Scientist: What surface does this 70-residue minibinder cover on its target, a RelE/ParE family toxin from a type II toxin-antitoxin system?

Target: MNLPSKIQFADEKVKEAVEELKKYDKDEKGLYRYLSDAFREIEENAFCGIQIPKRLIPAVYFKKYNLRNLWKYNLPNAWRLLYSIESSGVMVISIVVGWMDHKEYERKFKY

Starting binder: QKELTEPEKMKKGMKIVEKMAKKAVKENKTRKEFMEDVKKYFKKNGYAIGLGSSDNPASYFAYEFIDEIN

Predicted complex (target, then binder):
Amino acid sequence: MNLPSKIQFADEKVKEAVEELKKYDKDEKGLYRYLSDAFREIEENAFCGIQIPKRLIPAVYFKKYNLRNLWKYNLPNAWRLLYSIESSGVMVISIVVGWMDHKEYERKFKY
Amino acid sequence: QKELTEPEKMKKGMKIVEKMAKKAVKENKTRKEFMEDVKKYFKKNGYAIGLGSSDNPASYFAYEFIDEIN
Repeated sequence: MNLPSKIQFADEKVKEAVEELKKYDKDEKGLYRYLSDAFREIEENAFCGIQIPKRLIPAVYFKKYNLRNLWKYNLPNAWRLLYSIESSGVMVISIVVGWMDHKEYERKFKY
Repeated sequence: QKELTEPEKMKKGMKIVEKMAKKAVKENKTRKEFMEDVKKYFKKNGYAIGLGSSDNPASYFAYEFIDEIN
């Protein structure tokens, strides 16, 4: 059973980064394709990722982005997509925060 | 014939798990025990309330209250 959501971006920099990938990364095995597929899956089910335990989340995500939770979606080639789930009175929103490779993820989200 | 919207389902799940958190505090449950109770609830009931029966919806609601648990 799925909980649909709408994709939004945490800030203009994240949105511009996606649009840049769209322009230059048209490879079916490229990062834009991975993100696009992930966005579609998250729109079909906001709960399709894995919620990151609160104690492991760097404080910047709560302070800078005013987020209440953070989820990861595992992309191919060891990329991690980060998003947050927010419920308004009108719809459920999945807020894309960014993405990083596995090495950077482990460094930033380590215990 | 009225279906709950996605936000209404989220609010309902929040109310249910809030009650579970209050009970867990009263019973001196650990955070692990509370999380397992919420997972069990959603495994059994999540489909019927429109939120799904996987561990993922359970974590969403449980994490809203987990700081209140021992």

Colleague: It covers a largely hydrophobic patch. Binder helix 1 lies against target L3, P4, F47 and the stretch from S87 to M91, helix 2 reaches target M1, and helix 3 covers target F47, Q51 and W71. All structures and binding effects here are computed, with nothing measured.

Scientist: What do the binder mutations N28K, E36K and P57V do in the first round?

Colleague: Predicted affinity decreases. Of these positions, only P57 in helix 3 steadily touches the target, at F47. Branched valine may fit there less well, but the variant cannot be placed reliably. The starting design remains the template, our best so far.

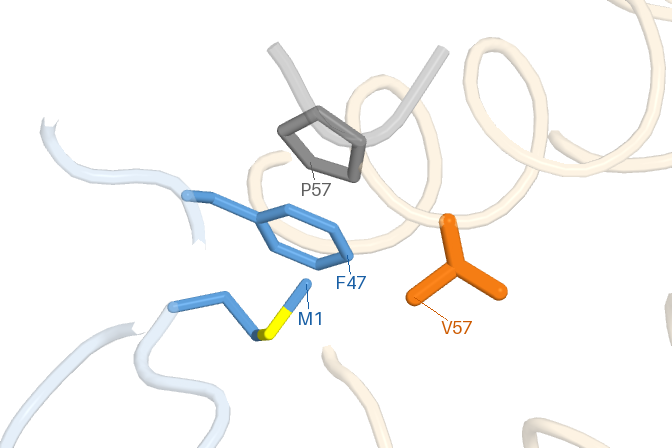
Binder P57V near target M1 and F47, with the old side chain gray, the new one orange and target residues blue. These views use one predicted model apiece and draw its polar contacts as dashes; only those that persist from model to model count as bonds in the text.

Scientist: And G52L, N56E and E64D?

Colleague: Together they are expected to hurt. Binder N56 hydrogen-bonds to the backbone of target F47 and G49, while the other two positions only graze the target. Glutamate is longer and cannot donate hydrogen bonds, which may explain the loss.

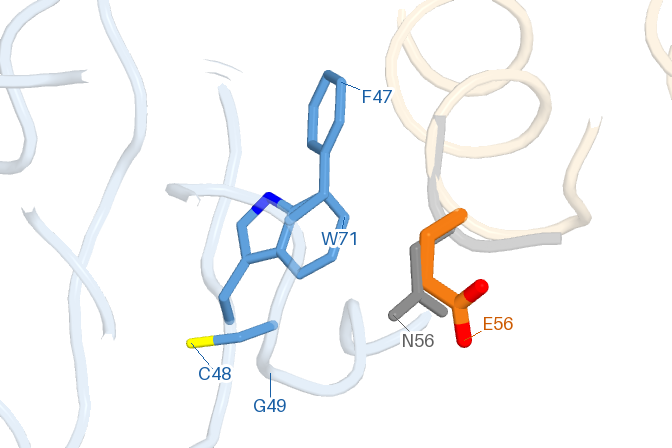
Binder N56E beside target F47, C48, G49 and W71.

Scientist: How about G50P, L51F and S59A?

Colleague: That variant is less likely to bind, by the model. Alanine lacks the hydroxyl that binder S59 offers target Q51. Proline and phenylalanine could also distort the binder loop near target M1 and L3, though the resulting arrangement is uncertain.

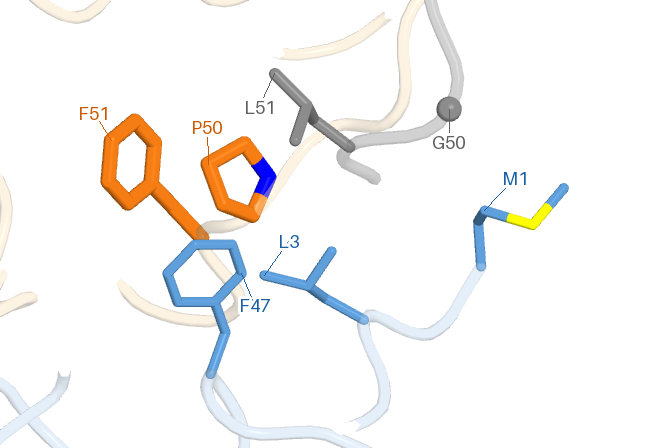
Binder L51F and G50P, overlaid on the template's pose, near target M1, L3 and F47.

Scientist: What about Y60L, Y63W and D67I in helix 3?

Colleague: Predicted affinity falls. Binder Y60 rests against target F47, W71 and I85, and binder Y63 against target Q51 and P53. Leucine may underfill the first site, or tryptophan crowd the second.

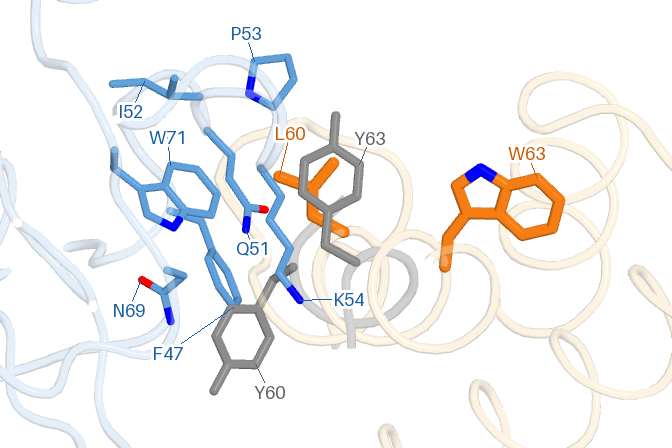
Binder Y60L and Y63W, overlaid on the template's pose, near target F47, Q51, P53 and W71.

Scientist: And E6L with M10F in helix 1?

Colleague: The pair is expected to hurt. Binder E6 meets target L3 and P4, while binder M10 fits against target L3, F47 and S87. A rigid ring may suit that space less well than flexible methionine.

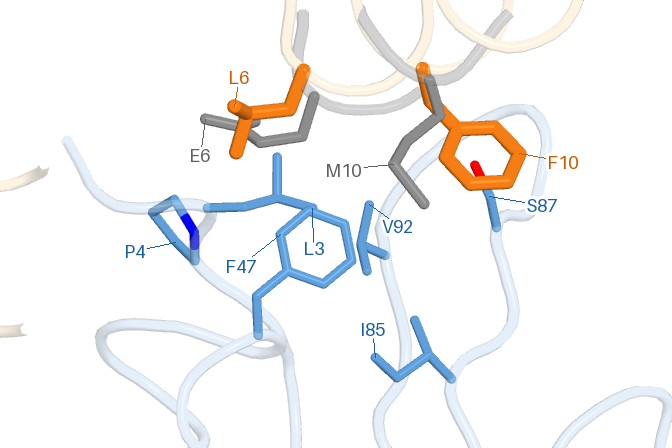
Binder M10F and E6L, overlaid on the template's pose, near target L3, P4, F47 and S87.

Scientist: What follows from P7N and N56F?

Colleague: Binding becomes less likely, by the model. Binder P7 sits against target G89, V90 and M91, where polar asparagine may fit poorly. Phenylalanine at binder 56 also cannot hydrogen-bond to the target backbone through its side chain.

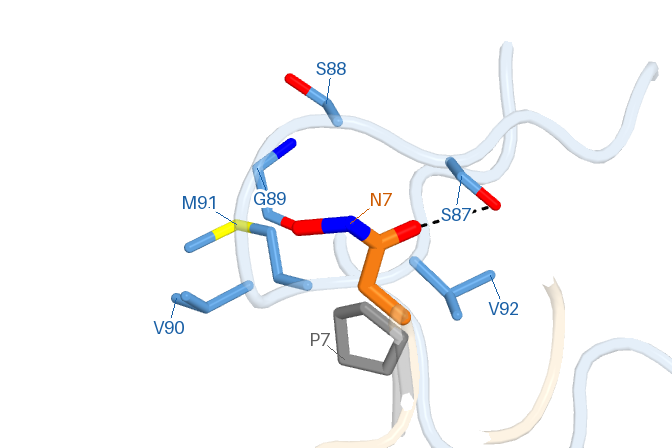
Binder P7N beside target S87 through V92.

Scientist: How do E6Q and Y60R fare?

Colleague: Predicted affinity decreases. Glutamine keeps roughly the shape of binder E6, so the likelier cause is trading an aromatic ring for a charge beside target F47 and W71. No dependable structure confirms that.

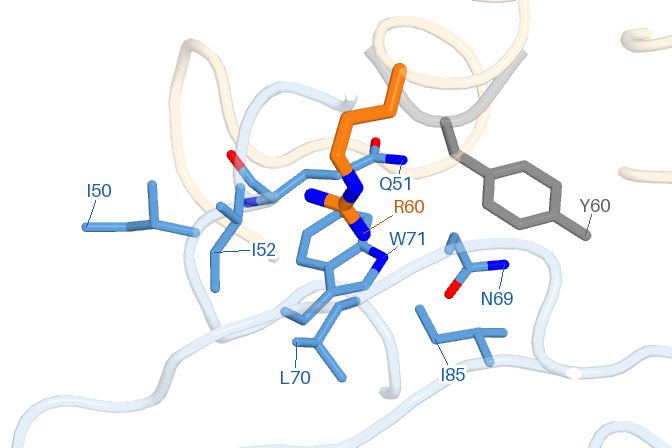
Binder Y60R, overlaid on the template's pose, near target Q51, W71 and I85.

Scientist: And G52Q with D67K?

Colleague: They are expected to hurt, leaving the template unchanged. Binder G52 only brushes target M1, and binder D67 has no lasting contact, so contacts explain little. The loop may need glycine's flexibility.

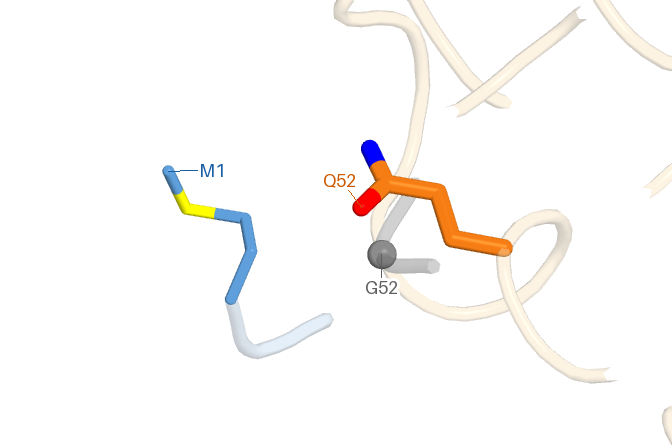
Binder G52Q, overlaid on the template's pose, near target M1.

Scientist: What happens with Y47S and N70Q?

Colleague: Predicted affinity increases, and this becomes the template. In helix 2, Y47 leans on target M1, whereas S47 hydrogen-bonds to its backbone through both side chain and main chain. Perhaps the smaller residue lets the chains approach. Binder L51 and F61 also gain packing against target L3 and F47, respectively. Binder position 70 has no steady contact before or after.

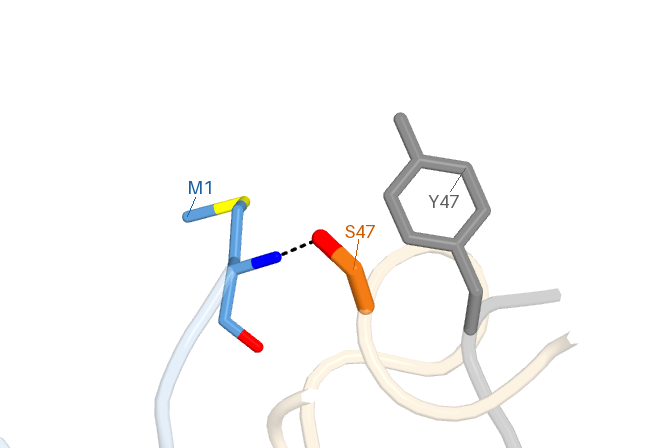
Binder Y47S beside target M1.

Scientist: What about E18R with S47Y?

Colleague: By the model, this is less likely to bind, so S47 stays. Restoring tyrosine removes the serine that bonds to target M1, while binder E18 has no stable target contact. That supports serine's role without isolating it.

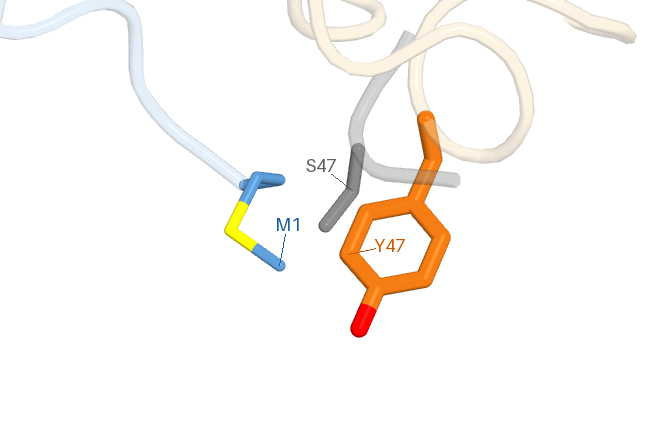
Binder S47Y beside target M1.

Scientist: And the round with E3K, K11E and P57A?

Colleague: Predicted affinity increases greatly, and all three enter the template. Binder A57 touches target F47 as proline does, and binder positions 3 and 11 make no steady contact. Binder L51 gains a backbone hydrogen bond with target M1, while binder M10 and N56 lose their contacts with target F47. The binder may settle differently, but the contacts do not explain so large a gain.

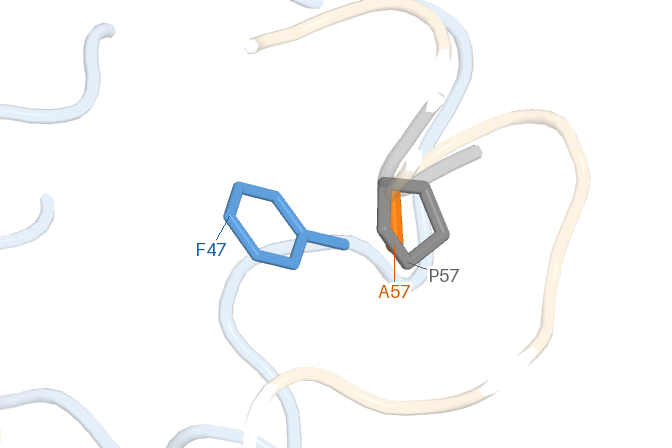
Binder P57A beside target F47.

Scientist: What do P7G, N56Y and Y63N do?

Colleague: They are expected to hurt badly, and no reliable pose emerges. Glycine removes the ring lying on target V90 and M91, tyrosine replaces the amide bonded to target G49, and asparagine shortens the side chain against target Q51. Any could contribute.

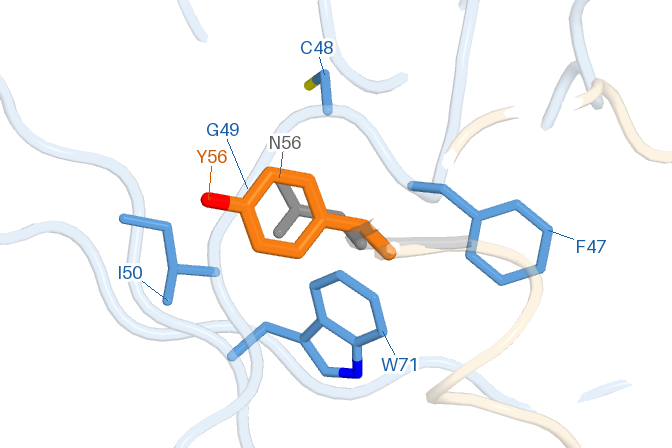
Binder N56Y near target F47, G49 and W71.

Scientist: How about E6P and E68Y?

Colleague: Predicted affinity drops sharply. Binder P6 keeps target P4 and V92 but loses L3, and binder Y68 finds no steady partner. Although binder P7 gains target G89, binder S47 and L51 lose their hydrogen bonds to target M1, a plausible cause.

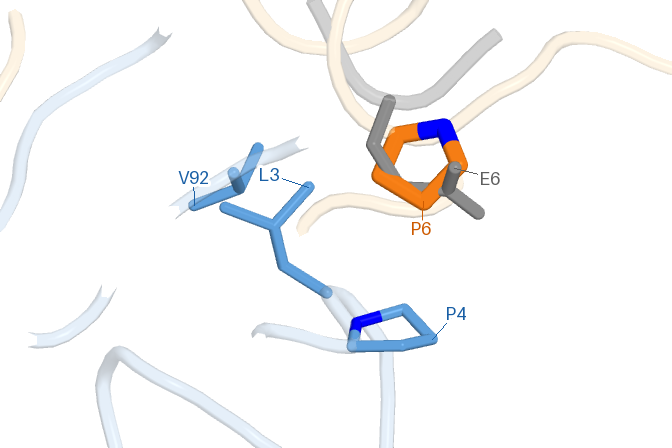
Binder E6P near target L3, P4 and V92.

Scientist: And E6P with N28K?

Colleague: This is far less likely to bind, by the model. Binder P6 and P7 behave as in the previous round, and binder K28 makes no lasting contact. The bonds to target M1 vanish again, and one gained between binder S59 and target Q51 apparently cannot compensate.

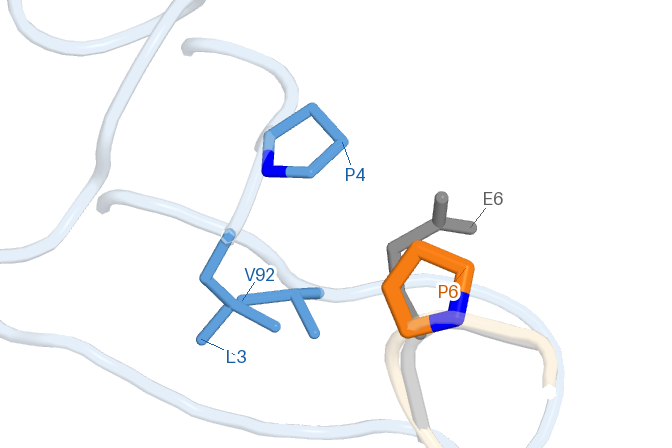
Binder E6P beside target L3, P4 and V92.

Scientist: What about E6P with K9S?

Colleague: That pair is expected to help, and it joins the template. Binder P6 and P7 pack as in those two variants, but the bonds to target M1 survive. Binder K9 presses on target L3, whereas S9 only skims it, and binder G50 gains a backbone hydrogen bond to that leucine. Serine may make room for the target's N-terminus. Proline's effect seems to depend on its accompanying mutation.

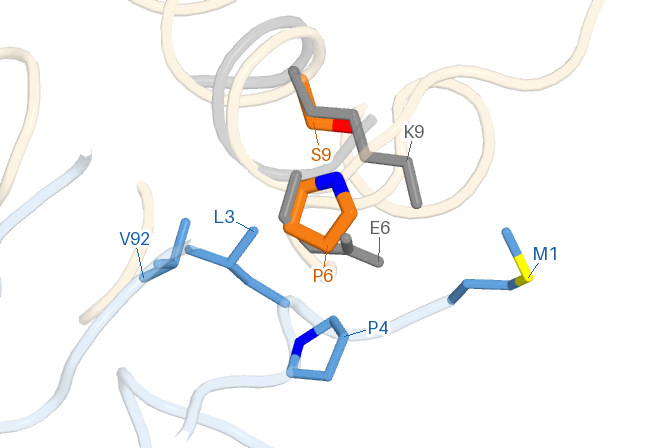
Binder E6P and K9S near target M1, L3, P4 and V92.

Scientist: And N56I with F61M?

Colleague: Predicted affinity decreases steeply. Isoleucine cannot reproduce the side-chain bond from binder N56 to target G49, and methionine removes an aromatic partner of target F47. With the placement uncertain, either or both could be responsible.

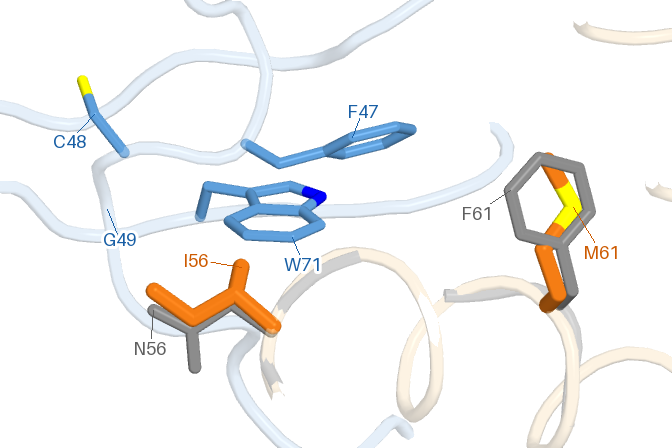
Binder N56I and F61M, overlaid on the template's pose, near target F47, G49 and W71.

Scientist: Which design is best overall?

Colleague: The one carrying E3K, E6P, K9S, K11E, Y47S, P57A and N70Q. Its predicted affinity is far above the starting design's, and its interface is modelled with confidence.

Final binder: QKKLTPPESMEKGMKIVEKMAKKAVKENKTRKEFMEDVKKYFKKNGSAIGLGSSDNAASYFAYEFIDEIQ

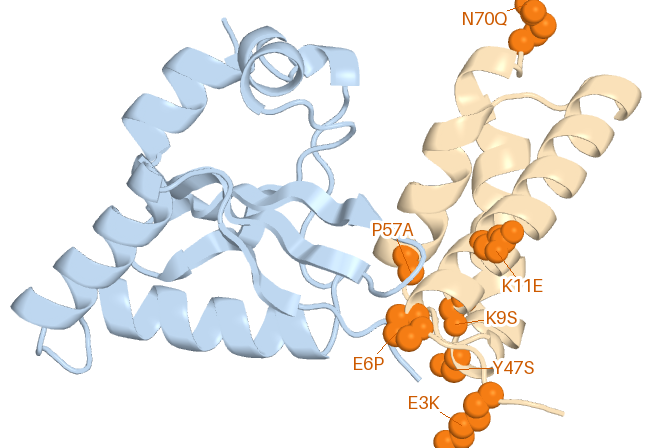
The final complex, with the target pale blue, the binder pale orange and side chains that differ from the start as orange spheres.

Scientist: So what does this target want from a binder?

Colleague: The predictions favor backbone pairing with its N-terminus: binder S47, L51 and G52 with target M1, and binder G50 with target L3. Small side chains at binder 9 and 47 appear to allow this. Nearby, compact binder P6 and P7 cover target P4 and G89 through V92, while flexible binder M10 meets target L3 and S87.

In helix 3, they favor small A57 and aromatic Y60 and F61 around target F47, with Y60 also on target W71 and the amide of binder N56 bonded to the backbone of target G49.

Avoid replacing binder N56 or Y60, adding bulk to the binder loop at 50 to 52, or losing the bonds to target M1. Every such variant fares worse in the predictions, though each carries several mutations, so individual roles remain inferred.